# Editing a nanobody against an archaeal Smr protein

The target was an Smr domain-containing protein from Archaea, possibly a single domain of it.

Target sequence: MRVKKIKTNCGDFLKLDLHFLSVWQAKEKIRQHLKIAKEFRLSGLYLIHGFNNGNKIKTYIRGGSLENSLRDRGIKSNILPVKGNPGTSGILFLPSNEYCLSEI

Starting nanobody, numbered sequentially along the chain: QVQLVESGGGLVQAGGSLRLSCAASGSISGLNIMGWYRQAPGKQRDFLAVIIGEDFLNYADSVKGRFTISRDNAKNTAYLQMNSLKVEDTAVYYCAAGGIPSVDNRYWGQGTQVTVSS

This is the structural model for those sequences.
Amino acid sequence: MRVKKIKTNCGDFLKLDLHFLSVWQAKEKIRQHLKIAKEFRLSGLYLIHGFNNGNKIKTYIRGGSLENSLRDRGIKSNILPVKGNPGTSGILFLPSNEYCLSEI
Amino acid sequence: QVQLVESGGGLVQAGGSLRLSCAASGSISGLNIMGWYRQAPGKQRDFLAVIIGEDFLNYADSVKGRFTISRDNAKNTAYLQMNSLKVEDTAVYYCAAGGIPSVDNRYWGQGTQVTVSS
């Protein structure tokens, strides 16, 4: 699988497609890719998860569990929606610019 | 398996330039990431630069503006152009390739010595 980057006004992100994964698989992929994104001095991760009701991966990402995990590991970041794309979220490493306080 | 061989290191006076090469061989289909690191004696290996695909580049702050990473996909080779060299740039320089878990292994070269004299 080729590594993809996403350029945004909030910086450059490492893209991670989480469709059809279990929540456990998604957690592990997110952990691994966060290390790479920090090593490469990227601004964060761009997580593609889908938006249907009952989506367990979206719930993990947006519902507080991922935020708690990142805080517990000392990773200063915000988890943000992506403008116009309800099936995608970003993990944005802090500090970030003020234009990226509520969405990517 | 992928093998990486660095070359182009040597002794240079402060203010000078060197160009490092990293030639990749073996099973290199799909290698999208190549990067450069360095390690001075008694220190941890430091990230310097990465190229992803053809046109995404990023650098550590300590070398931004002085070093340039590039690649030639036809030759499966990455380059590090190092300008305005300082004594503190003295280190063994390593090339790396791959490194996305569950997709690519991370491969390392053997290193090439760069020594900058005043």

All structures and outcomes here were computed, and no experiment has tested them.

## Round 1: G98F and S102N

Both swaps fell in the nanobody's CDR3 loop, where Gly98 had no steady partner and Ser102 hydrogen-bonded to target Lys29. The modelled interface improved, and this design became the baseline.

Phe98 settled against target Phe40, while Asn102 made no lasting contact. The nanobody also shifted, bringing its Val103 against target Ile36 and its Asp104 into salt bridges with target Arg31 and Lys35. The added packing and charge pairing probably outweighed the lost hydrogen bond, though neither swap can take sole credit.

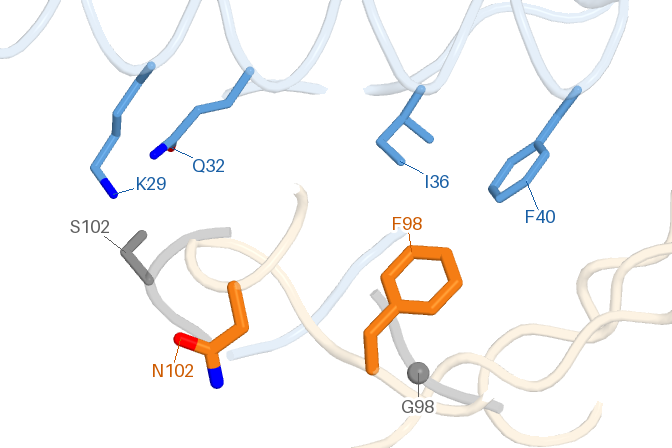
G98F and S102N with target Lys29, Gln32, Ile36 and Phe40; old side chains are gray, new ones orange and target residues blue. Only one of the repeated predictions is pictured each time, with dashes for its possible hydrogen bonds; the text counts only contacts that most of the models share.

## Round 2: V50R and I100V

Val50 in CDR2 rested on target Phe40, and Ile100 in CDR3 lay against target Met1, His33 and Ile36. The predicted loss was large, and the baseline stayed.

No reliable binding pose emerged. A charged arginine may have suited the aromatic surface poorly, and the shorter valine may have loosened the loop's packing.

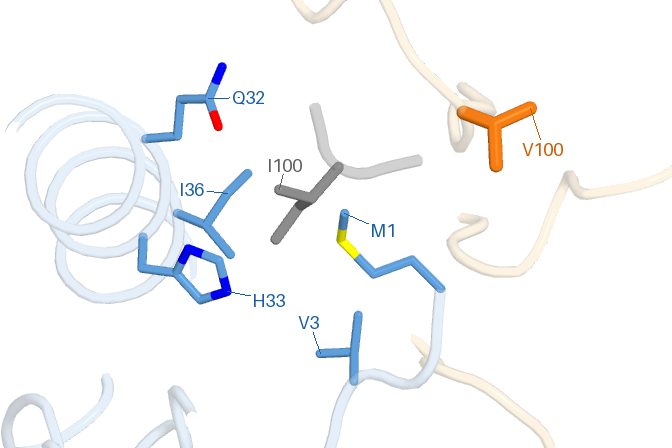
I100V, overlaid on the earlier pose, with target Met1, Val3, Gln32, His33 and Ile36.

## Round 3: I100E

The nanobody's Ile100, which contacted target Met1, His33 and Ile36, became glutamate. This was predicted to weaken binding and was dropped.

In a shifted pose, Glu100 only grazed target Met1. Nanobody Phe56 reached target Asp12, but nanobody Leu57 lost its backbone hydrogen bond to target Lys5. A carboxylate is costly to remove from water, so it was probably a poor match for this largely nonpolar patch.

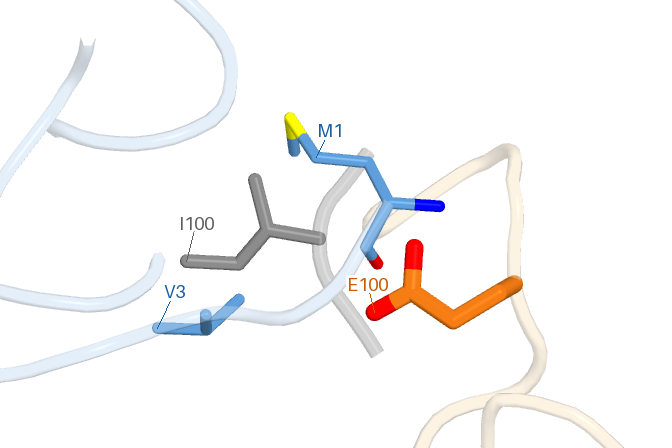
I100E with target Met1 and Val3, the old binder overlaid on the new pose.

## Round 4: D104W and R106Y

In CDR3, Asp104 formed salt bridges with target Arg31 and Lys35, and Arg106 paired with target Glu39. With aromatics at both positions, the modelled interface deteriorated sharply.

The variant could not be placed with confidence and was set aside. Neither replacement carries a charge, so lost pairing with the target's helix is a likely explanation.

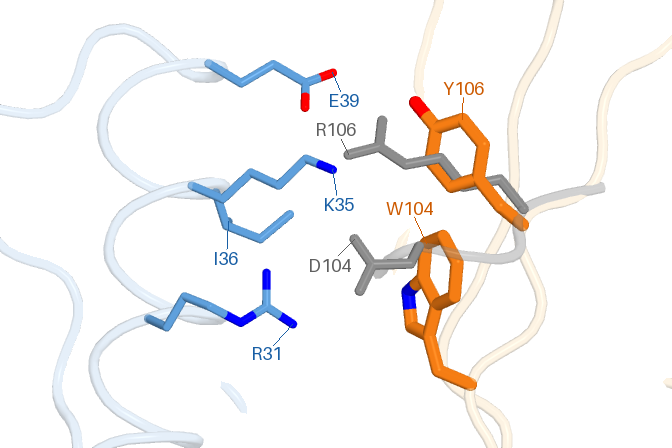
D104W and R106Y, overlaid on the earlier pose, with target Arg31, Lys35, Ile36 and Glu39.

## Round 5: F98L and V103W

The nanobody's Phe98 touched target Phe40, while its Val103 sat against target Gln32 and Ile36. These swaps were predicted to diminish binding greatly, and neither was kept.

The pose was too uncertain to read. Tryptophan may have crowded the helix, or leucine may have filled the ring's space poorly.

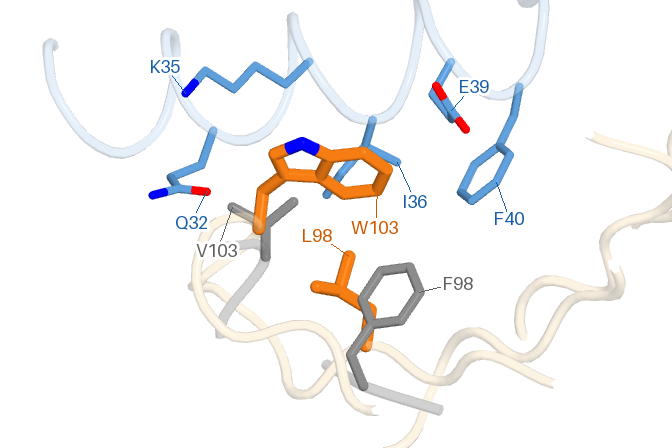
F98L and V103W with target Gln32, Lys35, Ile36, Glu39 and Phe40.

## Round 6: F56L

Phe56 in CDR2 lay across target Lys4, Lys5, Leu14 and Leu42. Leucine left predicted binding essentially unchanged, and the baseline kept phenylalanine.

Leu56 made a backbone hydrogen bond to target Lys5 but lacked the ring's broad packing. Nanobody Ile100 gained contact with target Val3, while framework Phe47 lost touch with target Arg41. These changes may have roughly cancelled.

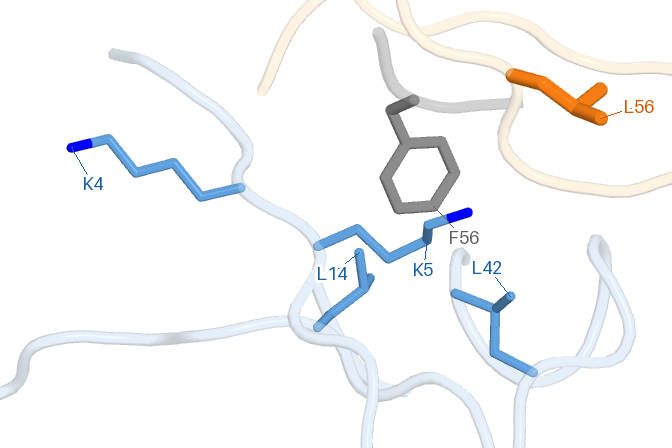
F56L with target Lys4, Lys5, Leu14 and Leu42.

## Round 7: V103H

Histidine replaced the CDR3 Val103 that leaned on target Gln32 and Ile36. The result was a predicted loss, so valine stayed.

There was no dependable pose to inspect. A preference for a compact, nonpolar side chain here would fit both this result and the earlier tryptophan variant.

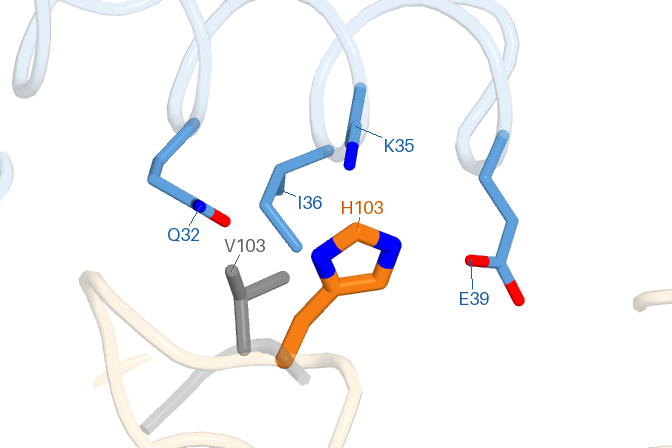
V103H with target Gln32, Lys35, Ile36 and Glu39.

## Round 8: I28T

Ile28 in CDR1 had no consistent contact with the target. Threonine was predicted to strengthen binding, and it joined the baseline.

Thr28 had no steady partner either, so the contacts do not explain the gain.

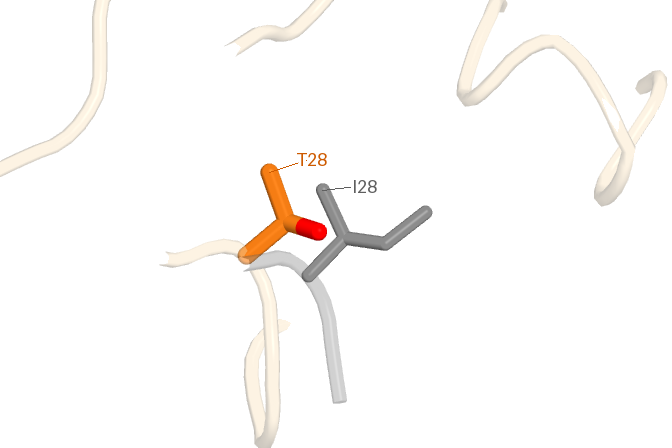
I28T, with no target residue close enough to draw.

## Round 9: I52V and I100M

Ile52 in CDR2 spanned target Val3 and Phe40, and Ile100 in CDR3 met target Met1, His33 and Ile36. The modelled interface deteriorated, and both isoleucines remained.

Val52 still touched target Val3 but no longer reached Phe40, while Met100 contacted target Gln32, His33 and Ile36. Thinner coverage of Phe40 may have mattered, as may methionine's greater flexibility.

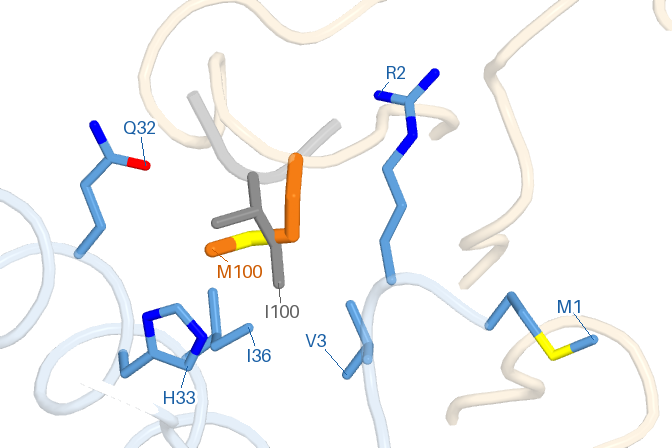
I100M with target Met1, Arg2, Val3, Gln32, His33 and Ile36.

## Round 10: V50P and R106K

The nanobody's Val50 bordered target Phe40, and its Arg106 formed a salt bridge with target Glu39. A large predicted loss followed, leaving the baseline as it was.

No trustworthy pose was found. Proline may have disturbed the nanobody's strand, and lysine, though still positive, cannot reproduce arginine's hydrogen-bond geometry. Either could have been responsible.

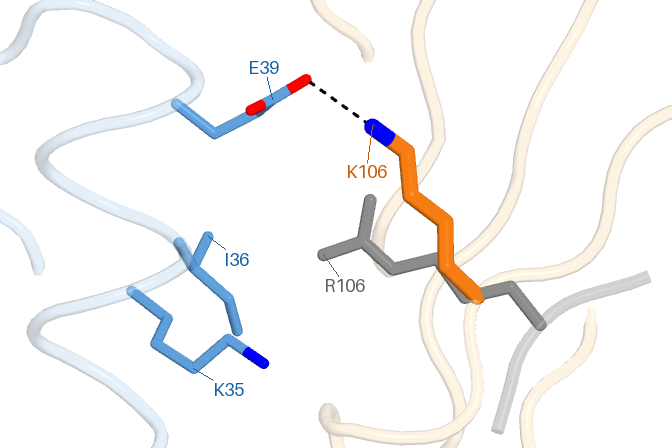
R106K with target Lys35, Ile36 and Glu39.

## Round 11: F56Y and F98Q

Nanobody Phe56 covered target Val3, Lys4, Lys5, Leu14 and Leu42, while nanobody Phe98 met target Phe40. The pair was predicted to weaken binding severely and was discarded.

The variant's placement was uncertain. Both swaps put polar groups where hydrocarbon had packed, which may have made those positions harder to bury.

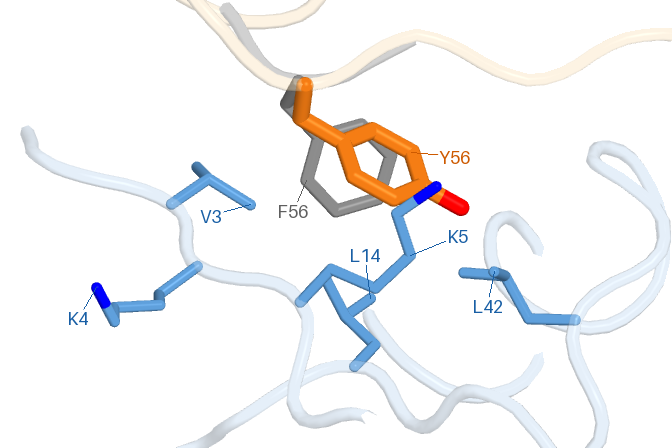
F56Y, overlaid on the earlier pose, with target Val3, Lys4, Lys5, Leu14 and Leu42.

## Round 12: G99S and P101R

Within CDR3, Gly99 had no stable target contact, and the backbone of Pro101 hydrogen-bonded to target Gln32. Together the swaps were predicted to boost binding, and both were carried forward.

Ser99 found no steady partner, and Arg101 only brushed target Met1 and Gln32. Nanobody Phe98 lost contact with target Phe40, and nanobody Asp104 came near the similarly charged target Glu28. These contacts do not account for the gain, though replacing glycine and proline could have changed the loop's preferred shape.

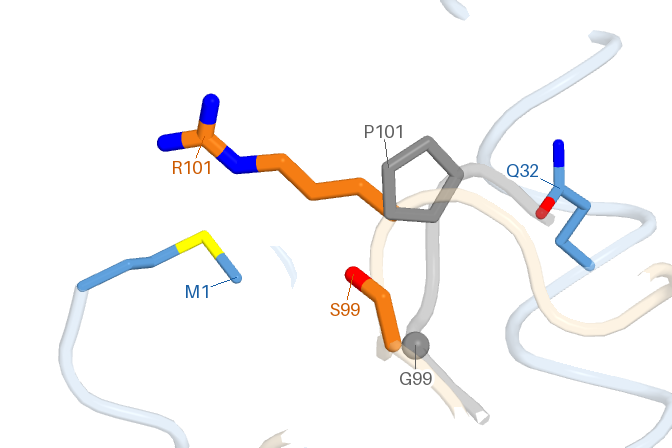
G99S and P101R with target Met1 and Gln32.

## Round 13: F56M and V103T

Nanobody Phe56 still covered its patch around target Lys5 and Leu42. Nanobody Val103 touched target Gln32 and Ile36, with a backbone hydrogen bond to the former. The modelled interface deteriorated badly, and the baseline held.

Met56 reached only target Lys4 and Lys5. Thr103 kept only target Ile36, which nanobody Phe98 now also touched. Reduced packing at either edited site could explain the loss.

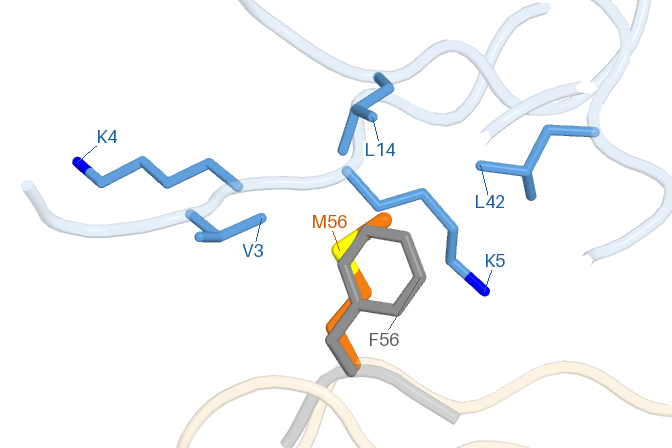
F56M with target Val3, Lys4, Lys5, Leu14 and Leu42.

## Round 14: Y59D and R106S

Tyr59 in CDR2 skimmed target Arg41, while Arg106 in CDR3 paired with target Glu39 close to the positive Lys35. The swaps brought a steep predicted loss and were not adopted.

The pose was unresolved, as with every variant that replaced Arg106. That suggests its salt bridge mattered, although a second swap was present each time.

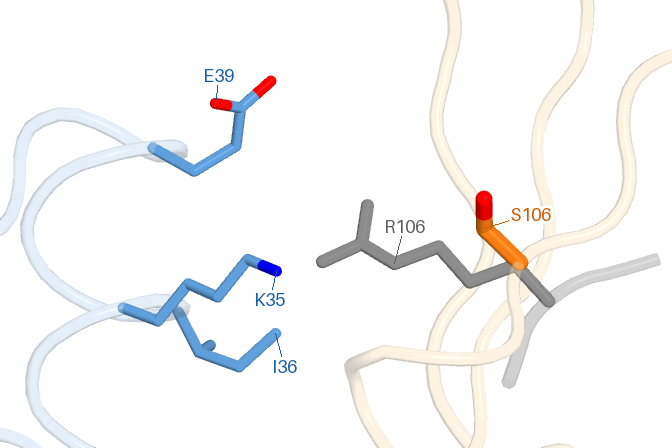
R106S with target Lys35, Ile36 and Glu39.

## Round 15: N58M

Asn58 in CDR2 hydrogen-bonded to the backbone of target Phe40 and Arg41 and rested on Leu42. Methionine was predicted to diminish binding, so asparagine stayed.

Met58 kept the packing but lost the hydrogen bonds. Elsewhere, nanobody Phe98 reached target Ile36, and nanobody Val103 lost its backbone bond to target Gln32. The exposed backbone of the target's loop probably favored an amide partner.

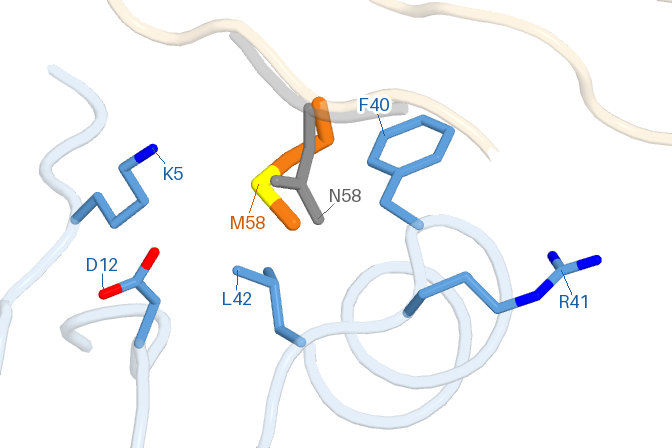
N58M with target Lys5, Asp12, Phe40, Arg41 and Leu42.

## Round 16: F56W and R101F

The nanobody's Phe56 lay over target Val3, Lys4, Lys5, Leu14 and Leu42, and its Arg101 lightly touched target Met1 and Gln32. Binding was predicted to weaken greatly, and the pair was rejected.

Trp56 kept the same partners, Phe101 settled on target Met1 and His33, and nanobody Phe98 gained target Ile36 and Phe40. However, nanobody Leu57 and Val103 lost their backbone hydrogen bonds to target Lys5 and Gln32, respectively. The new rings may have added packing at the expense of backbone alignment.

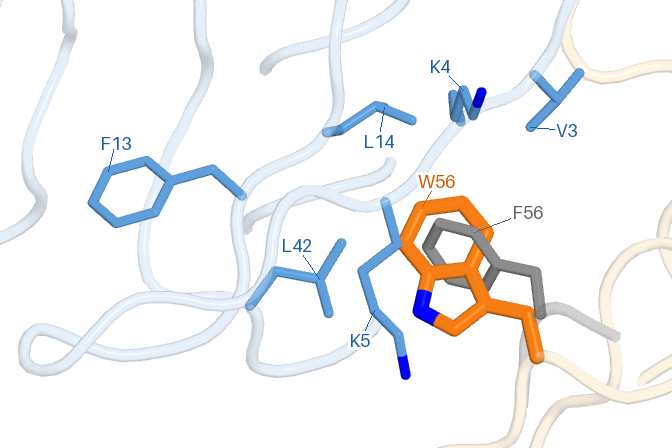
F56W with target Val3, Lys4, Lys5, Phe13, Leu14 and Leu42.

## The final design

The best design came from round 12 and carried I28T, G98F, G99S, P101R and S102N. It showed a large predicted gain over the start, with an interface modelled at moderate confidence.

Final sequence: QVQLVESGGGLVQAGGSLRLSCAASGSTSGLNIMGWYRQAPGKQRDFLAVIIGEDFLNYADSVKGRFTISRDNAKNTAYLQMNSLKVEDTAVYYCAAFSIRNVDNRYWGQGTQVTVSS

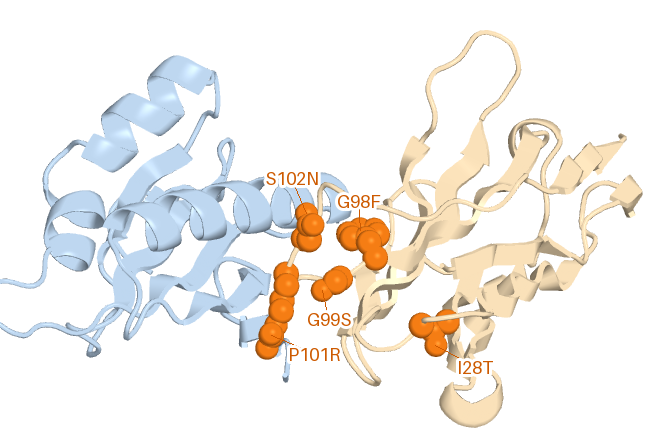
The final complex, with the target pale blue, the nanobody pale orange and side chains that differ from the start as orange spheres.

## What this target wants

The predictions favor nonpolar cover for target Phe40, supplied by nanobody Ile33, Phe47, Val50 and Ile52. Along the target's helix, they favor isoleucine at binder position 100 and a compact valine at 103, both against target Ile36. At binder position 56, phenylalanine spread across the target's strands and Leu42, though leucine did about as well.

Around this core, the predictions favor matched polar partners. Nanobody Asn58 offered an amide to the backbone of target Phe40 and Arg41, Asp104 a negative charge to target Arg31 and Lys35, and Arg106 a positive charge to target Glu39, which framework Tyr37 also hydrogen-bonded. The backbone bonds from nanobody Leu57 and Val103 also look worth preserving.

Single swaps argue against glutamate at binder position 100, histidine at 103 and methionine at 58. Paired swaps suggest, less directly, avoiding arginine or proline at 50, loss of charge at 104 and 106, and added bulk that costs backbone hydrogen bonds.